Designing a minibinder against a BFN domain-containing protein

The target was a BFN domain-containing protein from Thermoprotei.

Target sequence: MVVRVKVRLVNERKGISRTIIALVEGGAESPVPVVMVSSEDAKALGLDLSRDFELIEVELALGRTCELVSRSRFKVELLDGDDNVLSNTRAYLIVSANLNEPLMTDTTIDELGIQVISFRRGLWRHVNDPSDFIRRSAFPFAS

Starting minibinder: DKRPAAFEFEHDGKDYFIQALLVKDPDADDDDDSGGWRVRQIVVVDLKTNTIVPPASLNAEFTFKVEDHDVTLSVN

In silico complex, binder last:
Amino acid sequence: MVVRVKVRLVNERKGISRTIIALVEGGAESPVPVVMVSSEDAKALGLDLSRDFELIEVELALGRTCELVSRSRFKVELLDGDDNVLSNTRAYLIVSANLNEPLMTDTTIDELGIQVISFRRGLWRHVNDPSDFIRRSAFPFAS
Amino acid sequence: DKRPAAFEFEHDGKDYFIQALLVKDPDADDDDDSGGWRVRQIVVVDLKTNTIVPPASLNAEFTFKVEDHDVTLSVN
């Protein structure tokens, strides 16, 4: 059982957005906010894997790896179940060949104000929520 | 030492783009033909579909320059 949240990625230069369900991946070391996405998500944002990305060694939860990292940051909007924006940040995108589902690193989680209550139960809250308010994990989109 | 490399290539009528990360082998001899540079990892992009493809699907070999040394990359 895990925590998943709905986020909207925004390419402000092109006026394109893409909504994804992202895994809240605690413990990943990321000095700046990062969201890992599929090549399909990058394409839907109007991004070119050749010119908009560079292969860089990064440190993630599973250790050091080499990933395609976007040259620019993109707006990331945390959404509730009704698609209202709870918060936002700016993050680099990583496209990985072996990605099973989109995920965000600890710095992104912190900047969006996500507080995990229970990974096992899929429970979380936003820092601006009333103290007894509990949100449930989102369901992954069907492939 | 680490260095990026990127290049376009055509193979079997399709256009691809390779992004590579190179690392220097600290145990390489002074007369190593590639100057001690080794391919740490690659990502192959199909330019038509804008997708990552497995390197094994290409069955190709490429040579490129790093600091005046030839470095050979095999994708099979």
């Amino acid at each position: 059982m895990v925590v998943r949240v709905k986020v909207r990625l925004v390419n402000e230069r092109k006026g394109i957005s893409r909504t994804i369900i992202a895994l809240v991946e605690g413990g990943a070391e990321s000095p700046v906010p990062v969201v890992m996405v599929s090549s399909e998500d990058a394409k839907a944002l109007g991004l070119d894997l050749s010119r908009d990305f560079e292969l860089i060694e990064v440190e993630l939860a599973l250790g050091r790896t080499c990933e395609l990292v976007s040259r620019s940051r993109f707006k990331v909007e945390l959404l509730d179940g009704d698609d209202n924006v709870l918060s936002n940040t700016r993050a680099y995108l990583i496209v990985s060949a072996n990605l099973n589902e989109p995920l965000m690193t600890d710095t992104t989680i912190d900047e969006l104000g996500i507080q995990v209550i229970s990974f096992r139960r899929g429970l979380w809250r936003h820092v601006n929520d009333p103290s007894d308010f509990i949100r449930r994990s989102a369901f992954p989109f069907a492939s | 030492d680490k260095r990026p490399a990127a290049f376009e290539f055509e193979h079997d009528g399709k256009d691809y783009f390779i992004q590579a990360l190179l690392v220097k082998d600290p145990d390489a001899d002074d007369d190593d033909d590639s100057g001690g540079w080794r391919v740490r990892q690659i990502v192959v992009v199909d330019l038509k579909t804008n997708t990552i493809v497995p390197p094994a699907s290409l069955n190709a070999e490429f040579t490129f320059k790093v600091e005046d040394h030839d470095v050979t990359l095999s994708v099979n």

All structures and binding effects described here, however plausible, were computed rather than measured.

The first binder mutant, A5E, had stronger predicted binding than the starting design. Neither alanine nor glutamate at this position on strand 1 made lasting contact with the target, so the contacts did not explain the gain. The mutant became the reference, the best design so far, on which new mutants were built and judged.

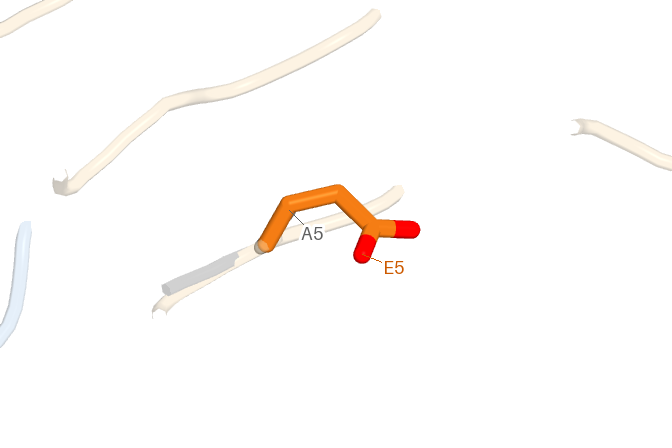
A5E, with the old side chain in gray and the new in orange; target residues, blue in close-ups, are too distant to appear here. Only one of the repeated predictions is pictured each time, with dashes for its possible hydrogen bonds; the discussion ignores those that don't recur across predictions.

P4R was predicted to stabilize binding. Proline, also on strand 1, had no steady partner, whereas arginine lay against the target's E54 and formed a salt bridge with it. That contact probably outweighed the nearby positive charge of target R71, although contacts also shifted at binder Q19 and T49. P4R was kept.

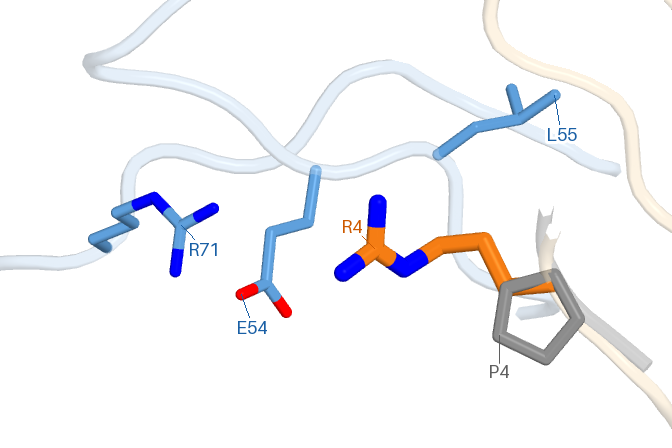
P4R with target residues E54, L55 and R71.

With E8D+F17H+K65R, the binder was expected to bind more strongly. On strand 2, histidine preserved phenylalanine's contact with target S50 and added a hydrogen bond to its backbone. Binder positions 8 and 65 stayed out of steady contact. The new bond was a plausible contributor, but this mutant alone could not apportion credit. All three substitutions entered the reference.

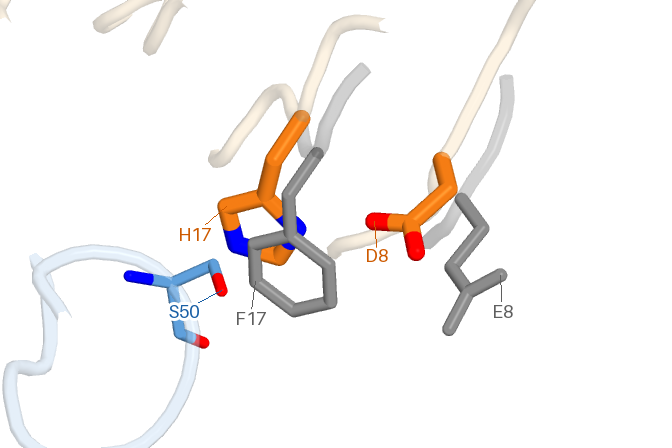
F17H and E8D with target residue S50.

R40L+V45L+I52V was modelled as a far worse binder and was dropped. On strand 3, binder L40 lost arginine's salt bridge to target E57, while L45 added contact with target S50. On strand 4, isoleucine had touched target L68, V95, S96 and A97, but the shorter valine reached only A97. Either loss could have been costly.

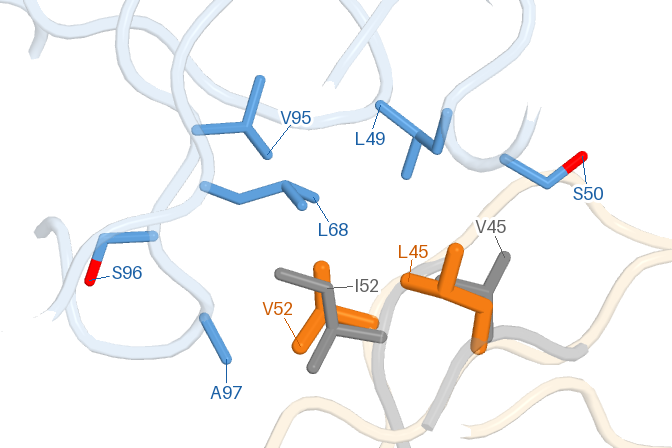
I52V and V45L with target residues L49, S50, L68, V95, S96 and A97.

Swapping in L73Y left predicted binding about where it was. Neither leucine nor tyrosine engaged the target from this site on strand 6, consistent with the lack of effect. The reference kept its leucine.

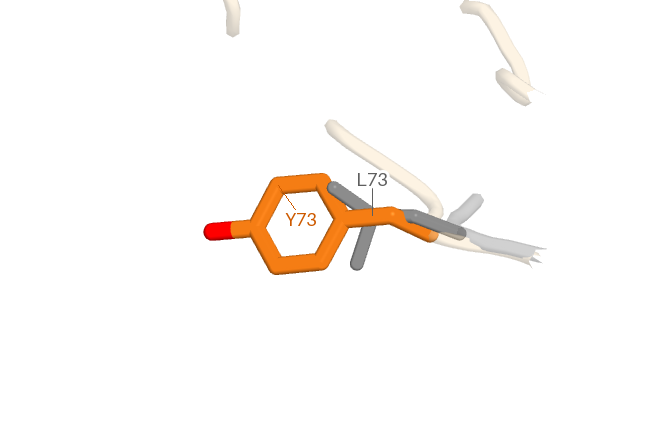
L73Y, with no target residue near enough to draw.

The R4Y mutant had far weaker computed binding than the reference. Arginine had rested against target E54 and L55 and paired with the charge of E54. Tyrosine retained only L55, and binder R40 also lost contact with target C66. Losing E54 altogether was a likely cause, and arginine stayed.

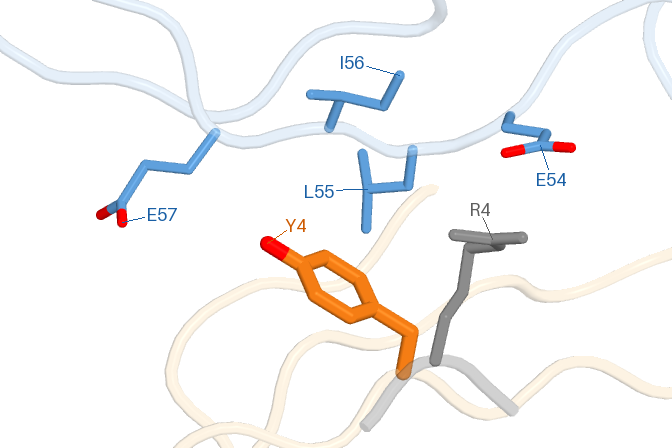
R4Y with target residues E54, L55, I56 and E57.

H17R+Q19F+Q41M was predicted to destabilize binding and was set aside. Binder R17 preserved the interactions with target S50, and M41 on strand 3 traded target L55 for T65 while keeping C66. On strand 2, F19 touched target S50, L55 and L68 but could not replace glutamine's hydrogen bonds to the backbone of F53 and L55. Binder R4 also lost its salt bridge, though it gained a backbone hydrogen bond. The new contacts apparently did not cover the losses.

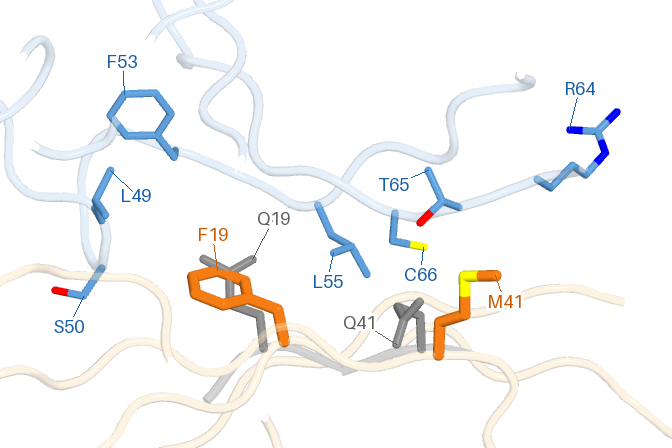
Q19F and Q41M with target residues including S50, F53, L55, T65 and C66.

With Q19L alone, the binder was expected to bind much less strongly. Leucine made nonpolar contact with target L55 and L68, but glutamine's backbone hydrogen bonds vanished, and binder R4 came away from target E54 and L55. This suggested that the target's exposed strand backbone needed a polar partner despite the leucines around it. Glutamine was retained.

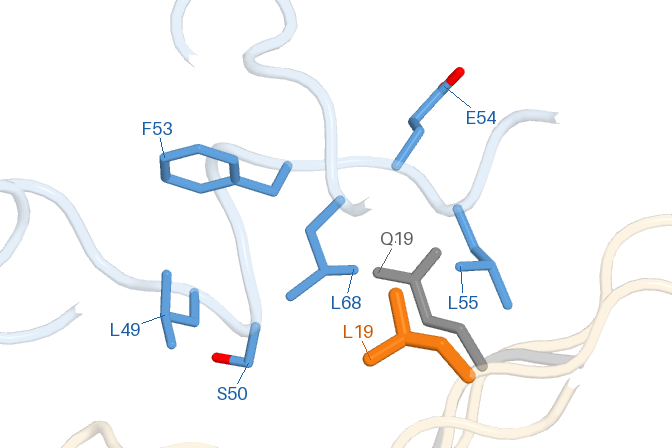
Q19L with target residues including F53, E54, L55 and L68.

I42V came out as a worse binder in the predictions and was not kept. Both side chains on strand 3 only grazed target L55, and binder K2 no longer sat near the like charge of target R64. Neither observation explained the decline.

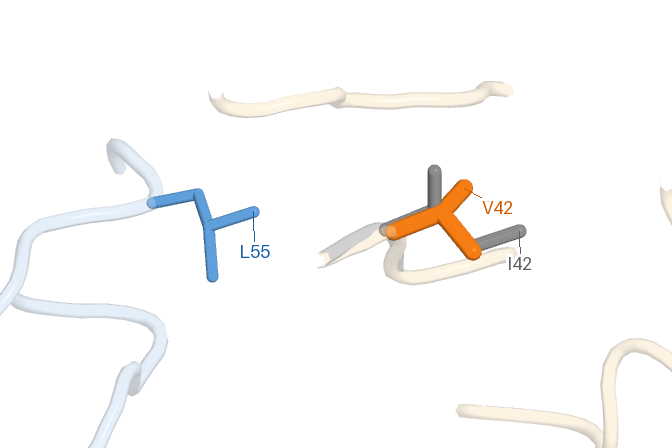
I42V with target residue L55.

Putting in R4H gave predicted binding much like that of the reference. Histidine formed no salt bridge but still lay against target E54 and L55, and the like-charge pairing with target R71 was gone. Since proline and tyrosine both missed E54 and fared worse, touching that residue may have mattered more than carrying a charge. With no clear gain, R4 remained.

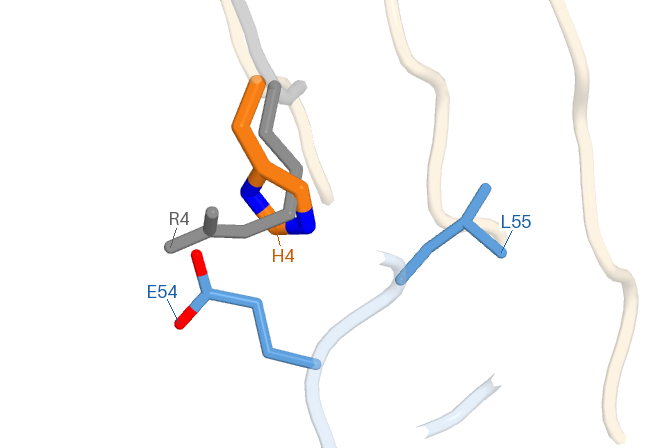
R4H with target residues E54 and L55.

For A20Y, modelled binding was weaker than that of the reference. The much larger side chain on strand 2 still only brushed target L55, while neighbouring binder L21 gained contact with target C66. The contacts offered no clear reason for the loss, and alanine stayed.

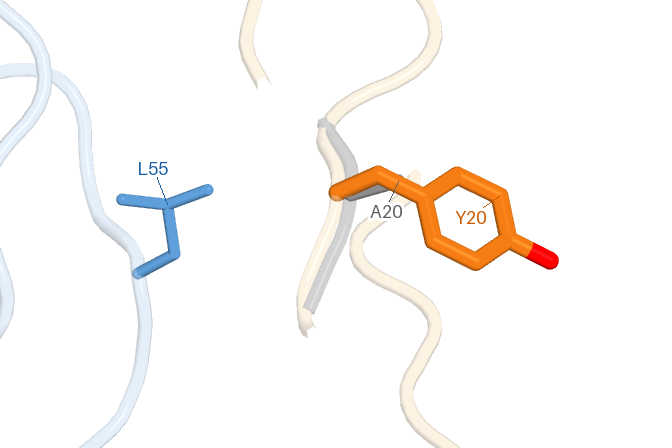
A20Y with target residue L55.

N50W was predicted to be strongly destabilizing for binding and was discarded. Asparagine on strand 4 had hydrogen-bonded to the backbone of target loop residues L47 and L49. The mutant could not be placed reliably on the target, so its contacts were unknown, but a bulky indole was probably a poor substitute for that small amide.

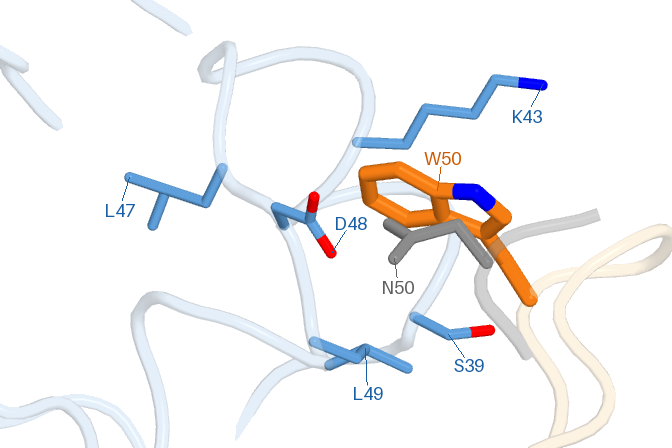
N50W with target residues S39, K43, L47, D48 and L49.

Carrying D8E+I42V+H69Y, the binder was expected to bind less strongly. Binder E8 just reached target S50, V42 remained at the fringe of target L55, and position 69 on strand 6 had no lasting contact either way. I42V had been unfavorable alone and might have accounted for the result. None of the three was adopted.

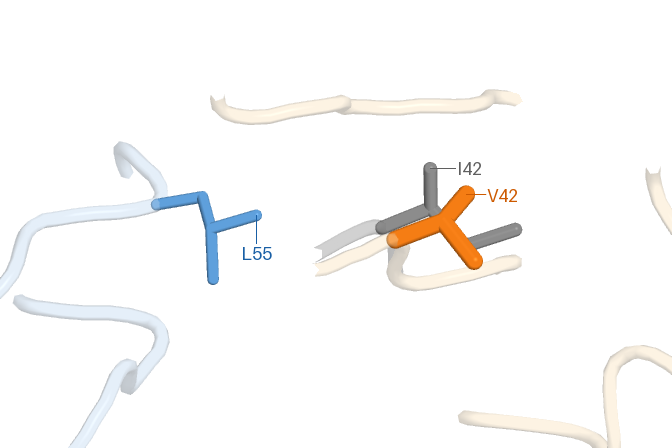
The I42V substitution of this triple mutant, with target residue L55.

K2R was modelled as a worse binder. On strand 1, arginine kept lysine's salt bridge to target E57, added packing against it and remained near the positive target R64. No lost contact explained the result, though the broader charged group may have fitted less comfortably beside R64. Lysine stayed.

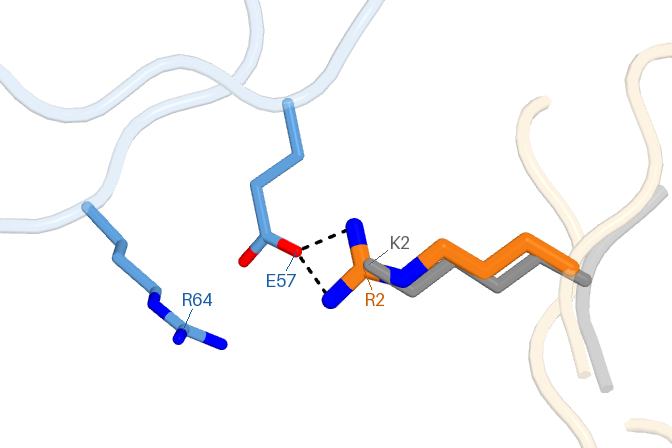
K2R with target residues E57 and R64.

Swapping in N50H weakened predicted binding. Histidine kept the hydrogen bond to the backbone of target L49 and touched target K43, and its own backbone bonded to target S39. However, the bond to target L47 was lost, suggesting that asparagine's amide suited this loop by bridging L47 and L49. The reference was unchanged.

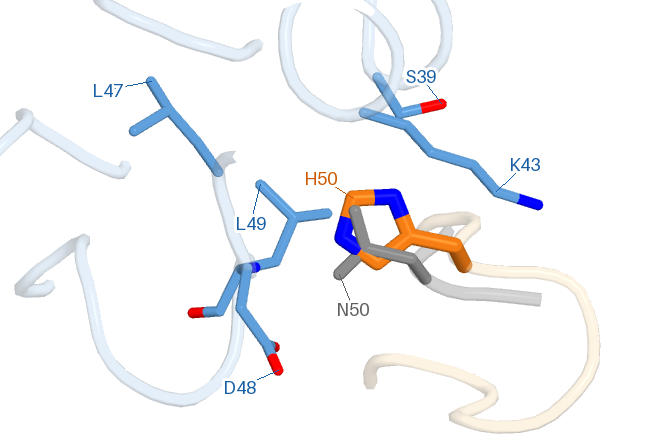
N50H with target residues S39, K43, L47, D48 and L49.

The computed binding of L21A fell below that of the reference. Leucine on strand 2 had leaned on target L55, whereas alanine scarcely reached L55 or C66. Binder Q41 gained a hydrogen bond to the backbone of target C66, apparently too little to offset the lost hydrophobic contact. Leucine was retained.

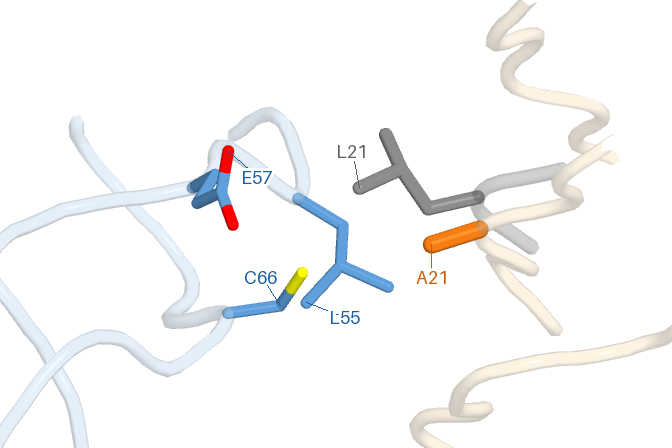
L21A with target residues L55, E57 and C66.

The reversion H17F was predicted to destabilize binding. Phenylalanine still sat against target S50, but its ring could not hydrogen-bond to the backbone. This isolated one part of the earlier E8D+F17H+K65R gain and supported a role for histidine's polar ring, which stayed.

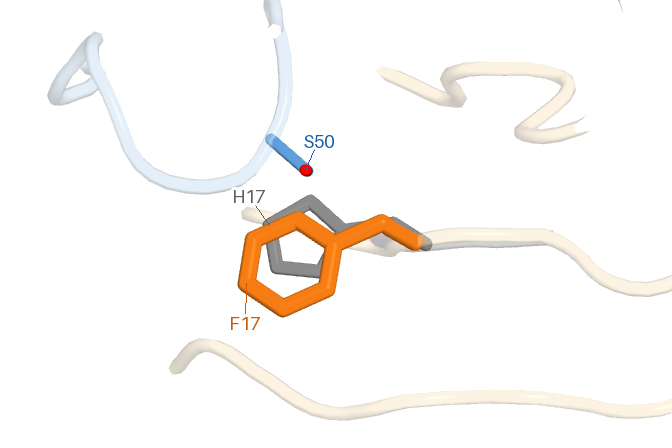
H17F with target residue S50.

H17T+A20V+I52Y was a far worse binder by prediction and was rejected. It replaced both the histidine that bonded to target S50 and the isoleucine nestled among target L68, V95, S96 and A97. No trustworthy bound arrangement emerged, so the damage could not be traced to one substitution.

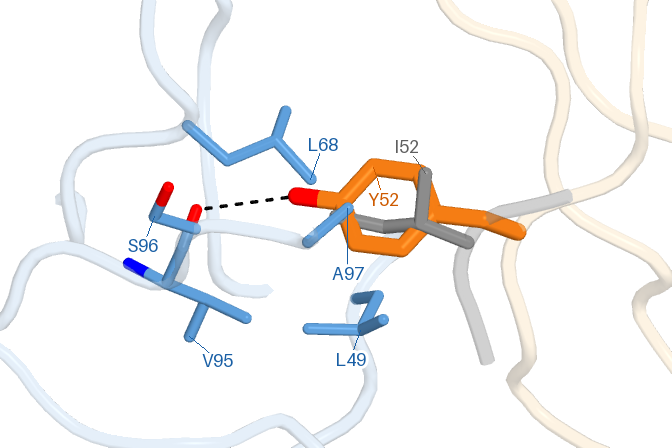
I52Y with target residues L49, L68, V95, S96 and A97.

Introducing K2V made predicted binding much weaker. Short, uncharged valine lost the salt bridge to target E57 and found no other partner, while binder R4 lost its packing on target E54 and L55. Lysine may therefore have helped hold this end of strand 1 in place, and it was kept.

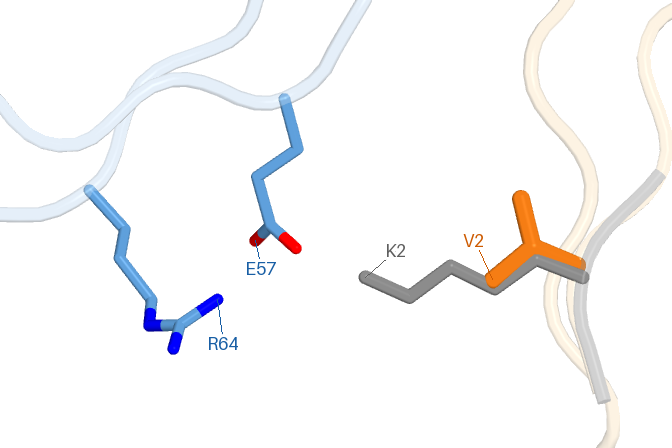
K2V with target residues E57 and R64.

The best design overall carried P4R+A5E+E8D+F17H+K65R. It was predicted to bind far better than the start, with a confidently modelled interface.

Final sequence: DKRREAFDFEHDGKDYHIQALLVKDPDADDDDDSGGWRVRQIVVVDLKTNTIVPPASLNAEFTFRVEDHDVTLSVN

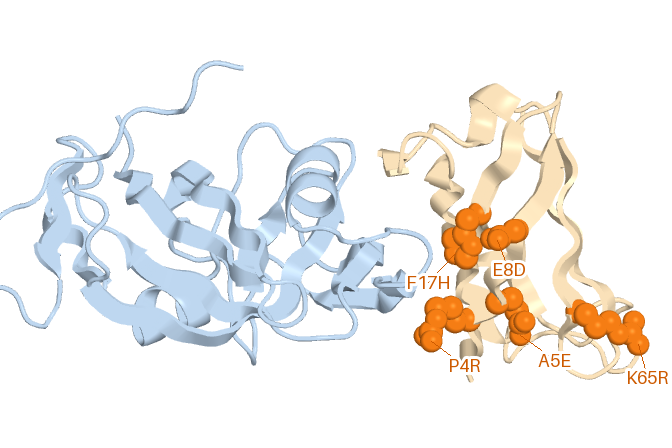
The final complex, with the target in pale blue, the binder in pale orange and side chains that differ from the start as orange spheres.

Against this target, the predictions favored a binder whose first four strands supplied polar partners for exposed target backbone. That meant glutamine at binder position 19 for target F53 and L55, asparagine at 50 for target L47 and L49, and histidine at 17 for target S50. The target's acidic side chains were best met by lysine at position 2 for E57 and arginine or histidine at 4 for E54. Binder R40 also paired with target E57, but was never changed alone.

Hydrophobic packing completed the modelled interface, with binder L21 and V43 on target L55, V45 on target L49, and I52 among target L68, V95 and A97, although only L21 was tested by itself. The predictions argued against replacing hydrogen-bonding side chains with nonpolar or bulky ones, shortening binder L21 or I42, exchanging K2 for valine or even arginine, and placing tyrosine at position 4 or 20.